Mutating a nanobody against a UPF0033 domain protein

The target is a UPF0033 domain-containing protein from Pseudomonadota.

Target sequence: MADSPEIAHFLDISNDICPMTFVKTKLFLERLDAGALLDVRLKGPEPLNNVPRSVRDHGHEILSLAPEDPARPETDAPHRLVIRKTA

Starting nanobody, numbered sequentially along the chain: QLQLVESGGGLVQAGGSLRLSCTASGFTFIMGWFRQGPGKEREFVASILVSAGHTNYADSVKGRFTISRDNAKNTLYLQMNSLKSEDTAVYYCAAREPKEGPAGLRPGEYDYWGKGTRVTVSS

Modelled complex:
Amino acid sequence: MADSPEIAHFLDISNDICPMTFVKTKLFLERLDAGALLDVRLKGPEPLNNVPRSVRDHGHEILSLAPEDPARPETDAPHRLVIRKTA
Amino acid sequence: QLQLVESGGGLVQAGGSLRLSCTASGFTFIMGWFRQGPGKEREFVASILVSAGHTNYADSVKGRFTISRDNAKNTLYLQMNSLKSEDTAVYYCAAREPKEGPAGLRPGEYDYWGKGTRVTVSS
């Protein structure tokens, strides 16, 4: 009981389109224990807007959202969204 | 292919401090430190989620060790304070590339390993 490390998981949705982007993210989060981290690779103006909003709407915490490569900040390049699953 | 190079190991008296470094050549998902003492299995020490900077520690090192990363230098650090003889081990830098599956405490969850750097704590 004393060790509940925040296990990290990775999900790549950079080749998906809405609504599958947030559906996959939501379903993945539903399988995780509270406190787990999900690191999501995504791109495109719609997923970058919709997935973080949907995650917040479902009560989970956004730890960060940033370009995967700082030299490639455009919305069509990959970004990383890190989410903490809340109880 | 990702390459990991550790440095900073050595001999230190109990109660002392050391700082380990590990330089990585590429993007990673999670990085960590593991250690292997004489006659023991490799055990988890600390990890950091690269994109968010979130950290985990083994209970045996909490409050004494600090993992950190310098993104500009692509370098992972382990600051080890209040060292004890039980901390004597070869310390390994490890990294996991972005792929599905859990990444945390088990060595098998990490794809790349450095050659290790020896830390000896004398009493």

All structures and binding effects here are predictions from evaluating computer-built interfaces, not measurements.

What does H54Y do to the starting nanobody, our first parent sequence? The binder's H54 hydrogen-bonds to target E6 and R84 and rests against L37.

Result: Predicted affinity is about the same, and the parent sequence stays. Tyrosine keeps the contacts with E6 and L37 but loses the bond to R84. Elsewhere, binder S51 gains hydrogen bonds to target S64 and R80, and binder E100 meets target L11, so gains and losses may cancel.

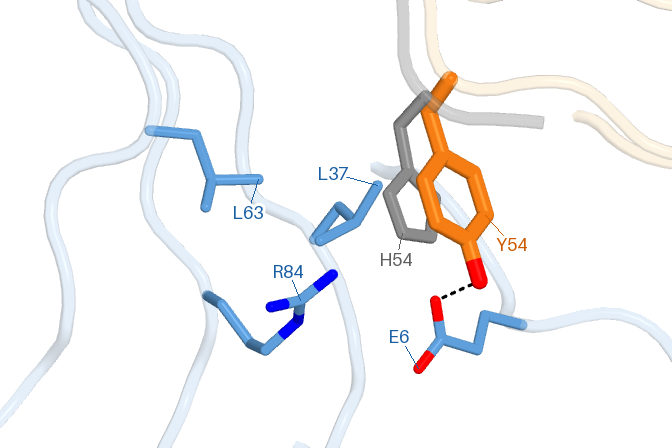
H54Y, with the old side chain in gray, the new one in orange, and target E6, L37, L63 and R84 in blue. The close-ups each come from a single predicted structure, whose polar contacts are dashed; a bond that most other predictions lack is treated as absent in the text.

How does F29K/S51M/K99E fare? Binder F29 lies against target A8, H9, F10 and D39. Binder S51 hydrogen-bonds to target D39 and touches R80, while binder K99 only grazes F10.

Result: The modelled interaction gets much weaker, and the nanobody can no longer be placed reliably. Losing an aromatic ring and a hydrogen-bonding hydroxyl together is a plausible cause, but the mutations cannot be judged separately.

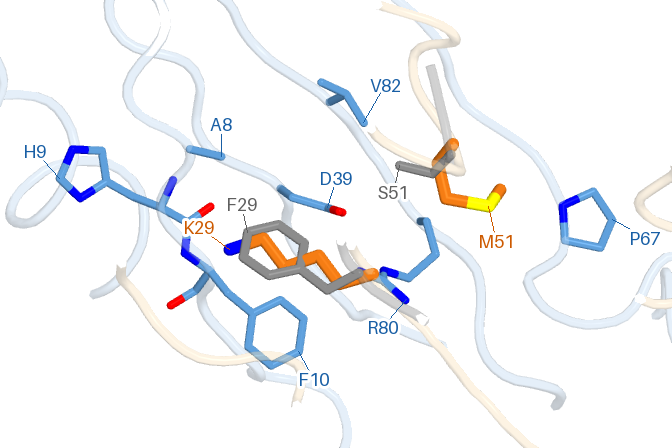
F29K and S51M, with target residues including F10, D39 and R80.

What about F29H/I30L/K99N? A smaller, more polar ring replaces the phenylalanine on target A8, H9, F10 and D39. Binder I30 and K99 make only glancing contact with A8 and F10, respectively.

Result: Predicted affinity is lower. With no dependable pose there are no new contacts to read. Position 29 may prefer a hydrophobic ring, though the other mutations could contribute.

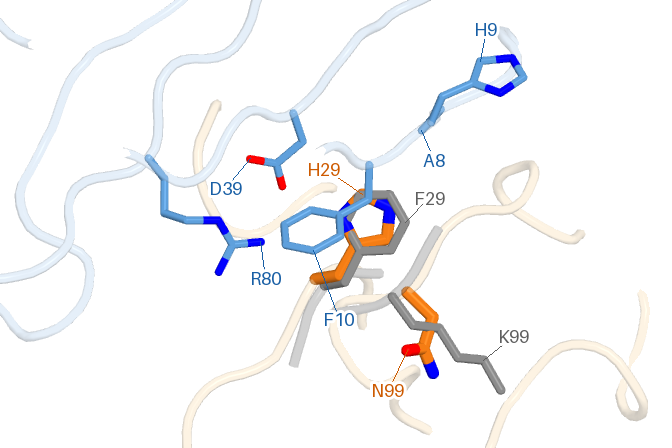
F29H and K99N beside target A8, H9, F10, D39 and R80.

What happens with F27E, which puts a negative charge where the binder's phenylalanine leans on target D69?

Result: Predicted affinity increases, and this variant becomes the parent sequence. E27 forms a salt bridge with target R41. It also sits near the like charge of target E68, but the attraction appears to outweigh that repulsion.

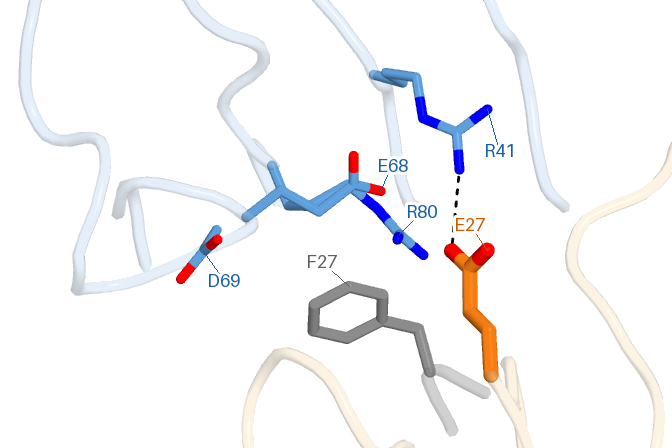
F27E among target R41, E68, D69 and R80.

How does the interface respond to G104W? The binder's glycine has no side chain and hardly reaches target I7.

Result: The mutation is predicted to be very harmful, although tryptophan does settle against I7. Glycine allows backbone shapes that are difficult for other residues, and this binder loop may need that freedom, or the space, more than an added contact.

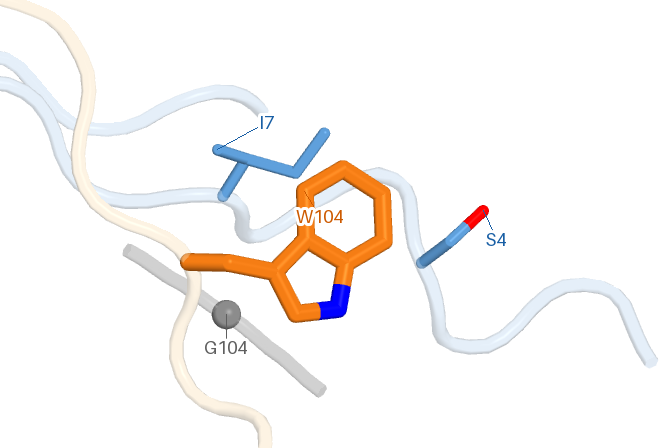
G104W next to target S4 and I7.

What does adding a hydroxyl through A52S do? Binder A52 sits against target V82.

Result: Predicted affinity is essentially unchanged, so the parent sequence keeps alanine. Serine touches V82 too and finds no hydrogen-bond partner on the target, which suggests that either small side chain serves here.

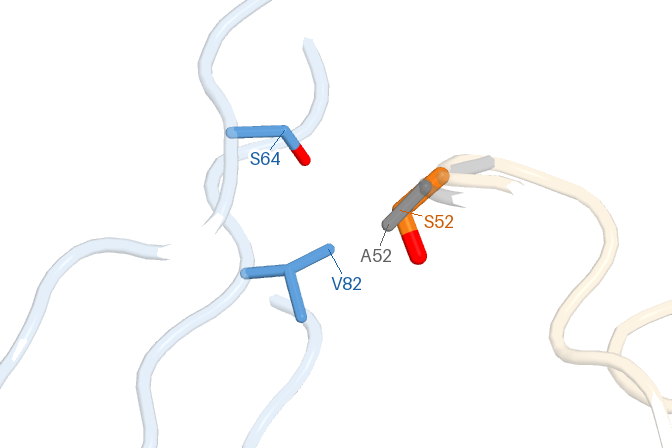
A52S with target S64 and V82.

What follows from S51W? The binder's small serine hydrogen-bonds to target D39 and lies against R80.

Result: The modelled interaction gets weaker. Tryptophan contacts target E68 and R80, but the bond to D39 is gone. Binder L49 also moves from target V82 to L37, and binder P102 leaves target H9. The large ring probably costs a useful polar bond while disturbing the wider fit.

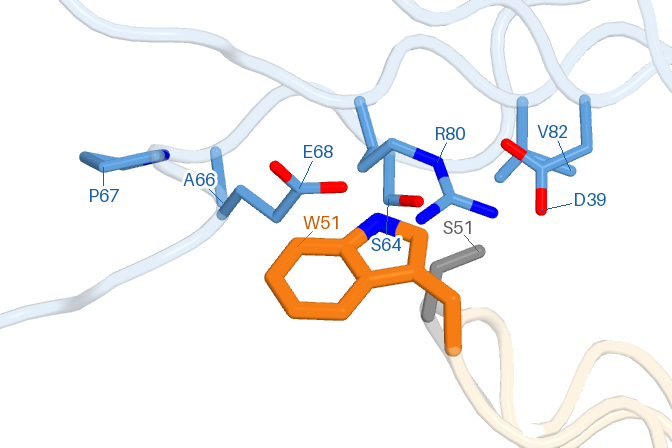
S51W, with target residues including D39, E68, R80 and V82.

How does F29V compare with the parent sequence? It keeps position 29 hydrophobic but removes the ring that spans target A8, H9, F10 and D39.

Result: Predicted affinity decreases sharply. Valine reaches only F10, and binder H54 loses its hydrogen bond to target E6. As a lone mutation, this points to the size and flat shape of phenylalanine as important, in line with the earlier rounds that replaced it.

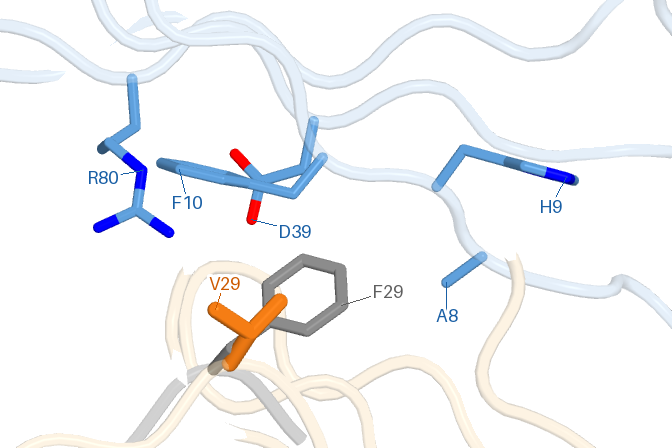
F29V facing target A8, H9, F10, D39 and R80.

What does G104Y do at the binder glycine that just brushes target I7?

Result: Predicted affinity is lower, though the drop is smaller than with tryptophan. Tyrosine likewise lies against I7. Neither ring profits from that contact, again suggesting a need for flexibility or little bulk.

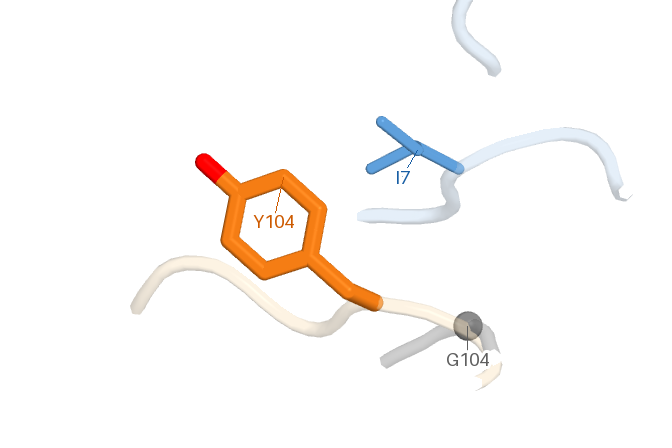
G104Y beside target I7.

What is the effect of A103Y next door? Binder A103 pairs with target A8 through a hydrogen bond between their backbones.

Result: The modelled interaction becomes far weaker. The backbone bond survives, so the contacts do not explain the loss. A large ring may simply be hard to accommodate where the chains run so close.

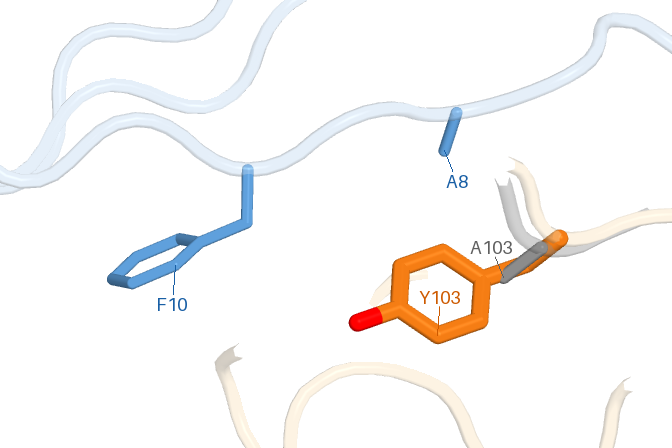
A103Y with target A8 and F10.

How does L49W turn out? It enlarges a hydrophobic binder residue that rests on target V82.

Result: This is predicted to be strongly harmful, and no trustworthy arrangement of the complex emerges. Leucine may fill a space too tight for the rigid rings of tryptophan.

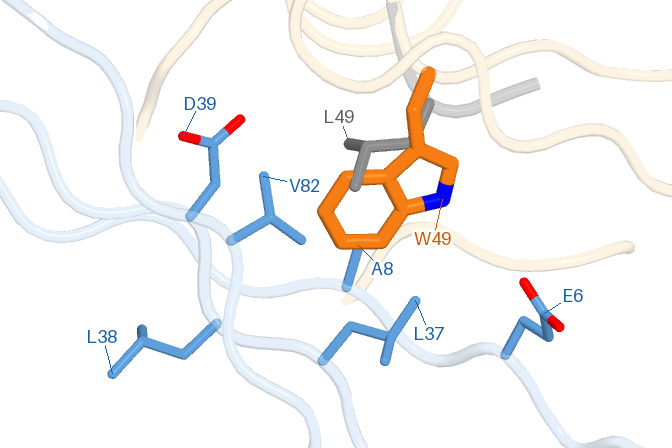
L49W, with target residues including L37, D39 and V82.

What comes of P98W, which places an aromatic side chain where the binder's proline touches target F10?

Result: Predicted affinity is much lower, and the binding geometry becomes uncertain. Tryptophan could be too large for the site or could reshape the loop, but there are no reliable contacts to decide between these.

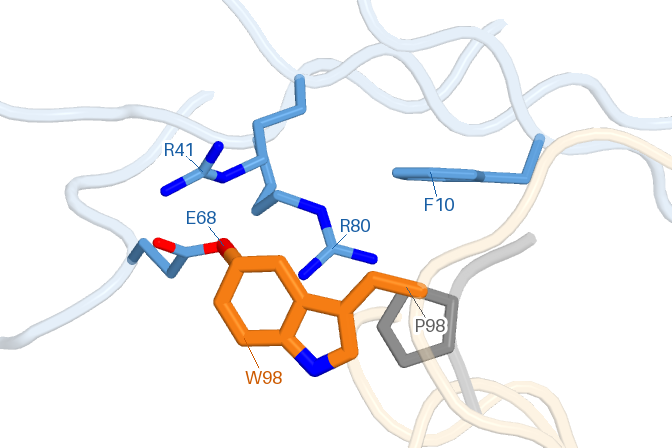
P98W near target F10, R41, E68 and R80.

What does P102V/G104D/L105F do to the same binder loop? P102 contacts target H9, G104 skims target I7, and L105 sits on target P5.

Result: The modelled interaction weakens greatly. The nanobody shifts, with V102 still on H9, D104 lacking a stable partner, and F105 on target E6 instead of P5. Replacing the glycine is a suspect given the earlier rounds, but its share cannot be separated from the others.

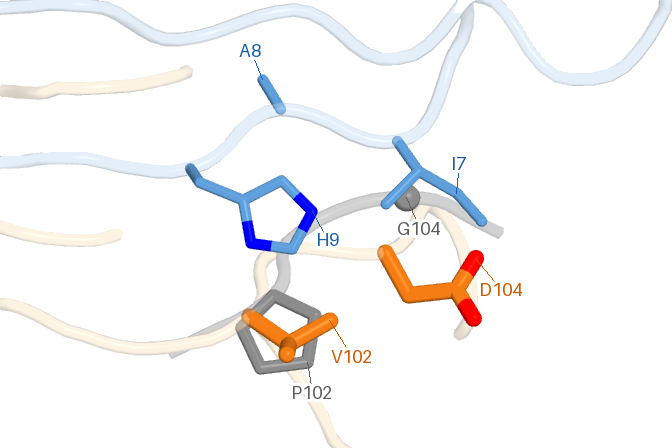
P102V and G104D alongside target I7, A8 and H9.

What about L105I alone? It only moves the branch point of the binder side chain that lies on target P5.

Result: The mutation is predicted to be helpful and joins F27E in the parent sequence. Isoleucine contacts the same P5, so no new partner accounts for the gain. Branching nearer the backbone may fit the proline ring better or steady the loop.

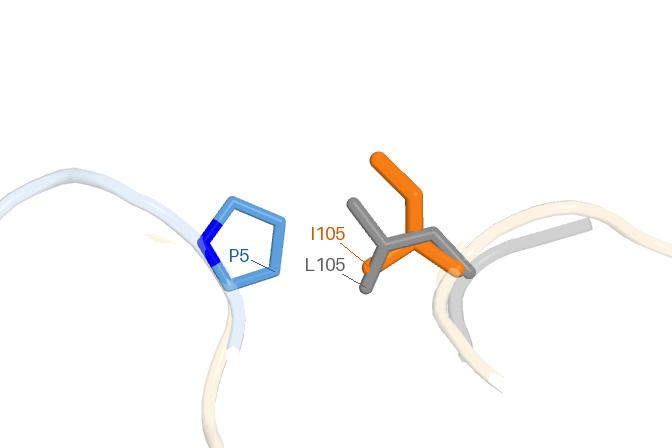
L105I against target P5.

How does E27Y/P98Y/P102Y fare? Binder E27 has its salt bridge to target R41 and lies near E68, while binder P98 and P102 touch target F10 and H9, respectively.

Result: Predicted affinity is higher, and all three tyrosines enter the parent sequence. Y27 gives up the salt bridge, removes the like-charge pairing and hydrogen-bonds to target R80. Y98 stays on F10 and hydrogen-bonds to target E68 and R80, plausibly through the hydroxyl that tryptophan lacks. Y102 covers target I7 as well as H9.

The neighbors adjust too. Binder E100 meets target L11 and bonds to the backbone of D12, and binder G101 pairs its backbone with that of target F10. Binder F29 withdraws from A8, H9 and D39, keeping F10. The loop seems to lie more fully along the target strand, though this round cannot credit any single mutation.

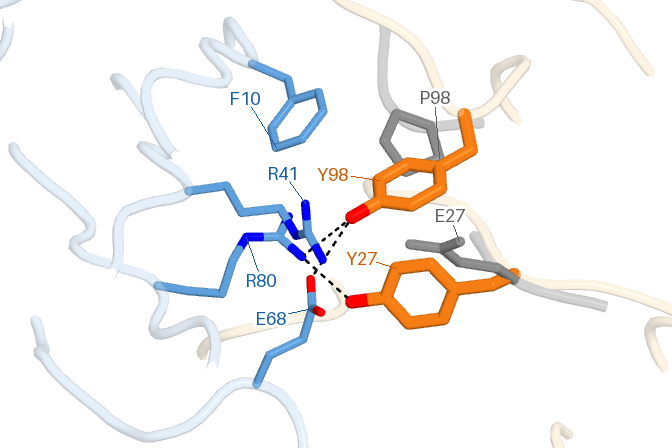
P98Y and E27Y with target F10, R41, E68 and R80.

What happens with Y98P/E100Y/A103I? Binder Y98 engages target F10, E68 and R80, binder E100 contacts target L11 and the D12 backbone, and binder A103 shares a backbone hydrogen bond with target A8.

Result: Predicted affinity decreases steeply, and the complex has no convincing pose. Removing the hydrogen bonds of Y98 could matter, as could replacing E100 or again enlarging A103. Their separate effects are unknown.

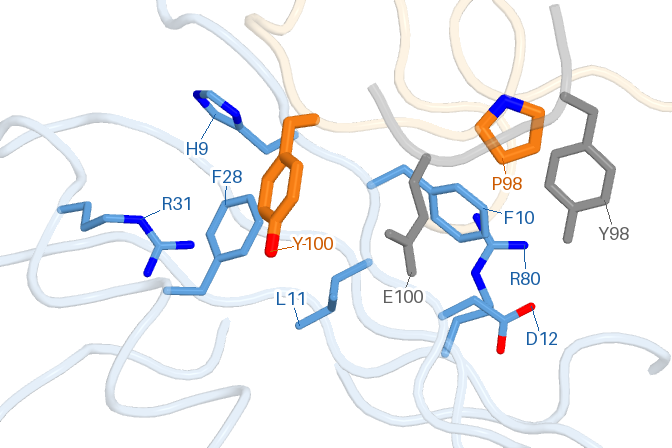
E100Y and Y98P laid onto the pose of the parent sequence, with target residues including F10, L11, D12 and R80.

What does Y102P do on its own? It restores the original proline where the binder's tyrosine lies across target I7 and H9.

Result: The modelled interaction gets much weaker. Proline keeps only H9, and the effects spread. Binder Y27 loses its bond to target R80, Y98 loses its bond to target E68, and E100 leaves target L11, while binder F29 regains its earlier contacts. Y102 therefore matters in this setting, probably by helping hold the arrangement in which the other contacts form.

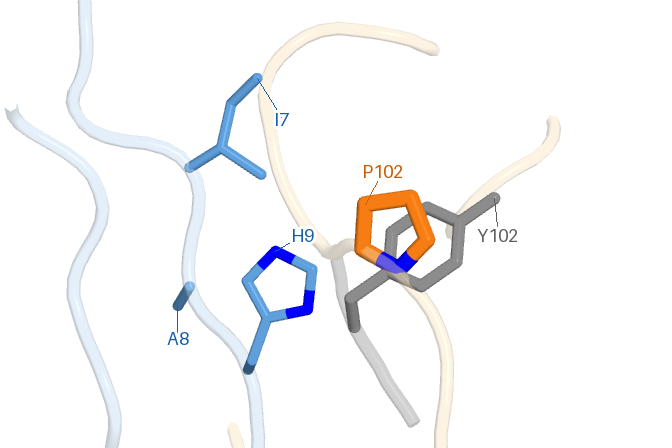
Y102P beside target I7, A8 and H9.

How does L49W/E100D/I105Y compare? Binder L49 now rests on target D39 and V82, binder E100 reaches target L11 and the D12 backbone, and binder I105 sits on target P5.

Result: The combination is predicted to be very harmful, leaving the nanobody's position unresolved. L49W has a similar effect alone in an earlier parent sequence, making it a likely cause, though the shorter acid and the added ring at 105 may contribute.

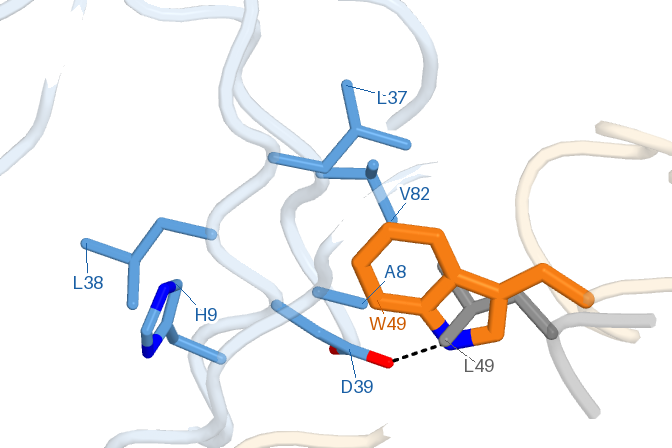
L49W amid target A8, H9, L37, L38, D39 and V82.

The best design carries F27Y/P98Y/P102Y/L105I relative to the start. Its predicted affinity is much higher than that of the starting nanobody, and its interface is modelled with confidence.

Final sequence: QLQLVESGGGLVQAGGSLRLSCTASGYTFIMGWFRQGPGKEREFVASILVSAGHTNYADSVKGRFTISRDNAKNTLYLQMNSLKSEDTAVYYCAAREYKEGYAGIRPGEYDYWGKGTRVTVSS

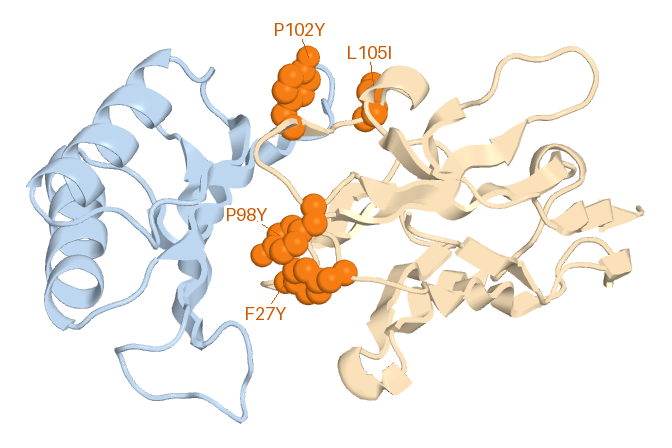
The whole final complex, with the target in pale blue, the binder in pale orange and the side chains that differ from the start as orange spheres.

What does this target want from a binder? The predictions favor a loop laid along its strand from I7 to D12, with binder G101 and A103 making backbone hydrogen bonds and E100 reaching target L11 and D12. They favor tyrosine at binder position 102, over target I7 and H9. Tyrosines at 27 and 98 add hydrogen bonds around target R80 and E68, although their benefit is seen only as part of a group. Elsewhere on the binder, the preferred side chains are isoleucine at 105 against target P5, phenylalanine at 29 against F10, leucine at 49 against V82, and a small hydrogen-bonding residue at 51 for D39. Position 52 accepts alanine or serine, and position 54 histidine or tyrosine.

The predictions disfavor shrinking binder F29, returning 102 to proline, placing tryptophan at 49, 51 or 98, and putting large rings at 103 or 104. An extra contact does not by itself raise predicted affinity here: a larger side chain seems to help when it also supports the hydrogen bonds and packing around it.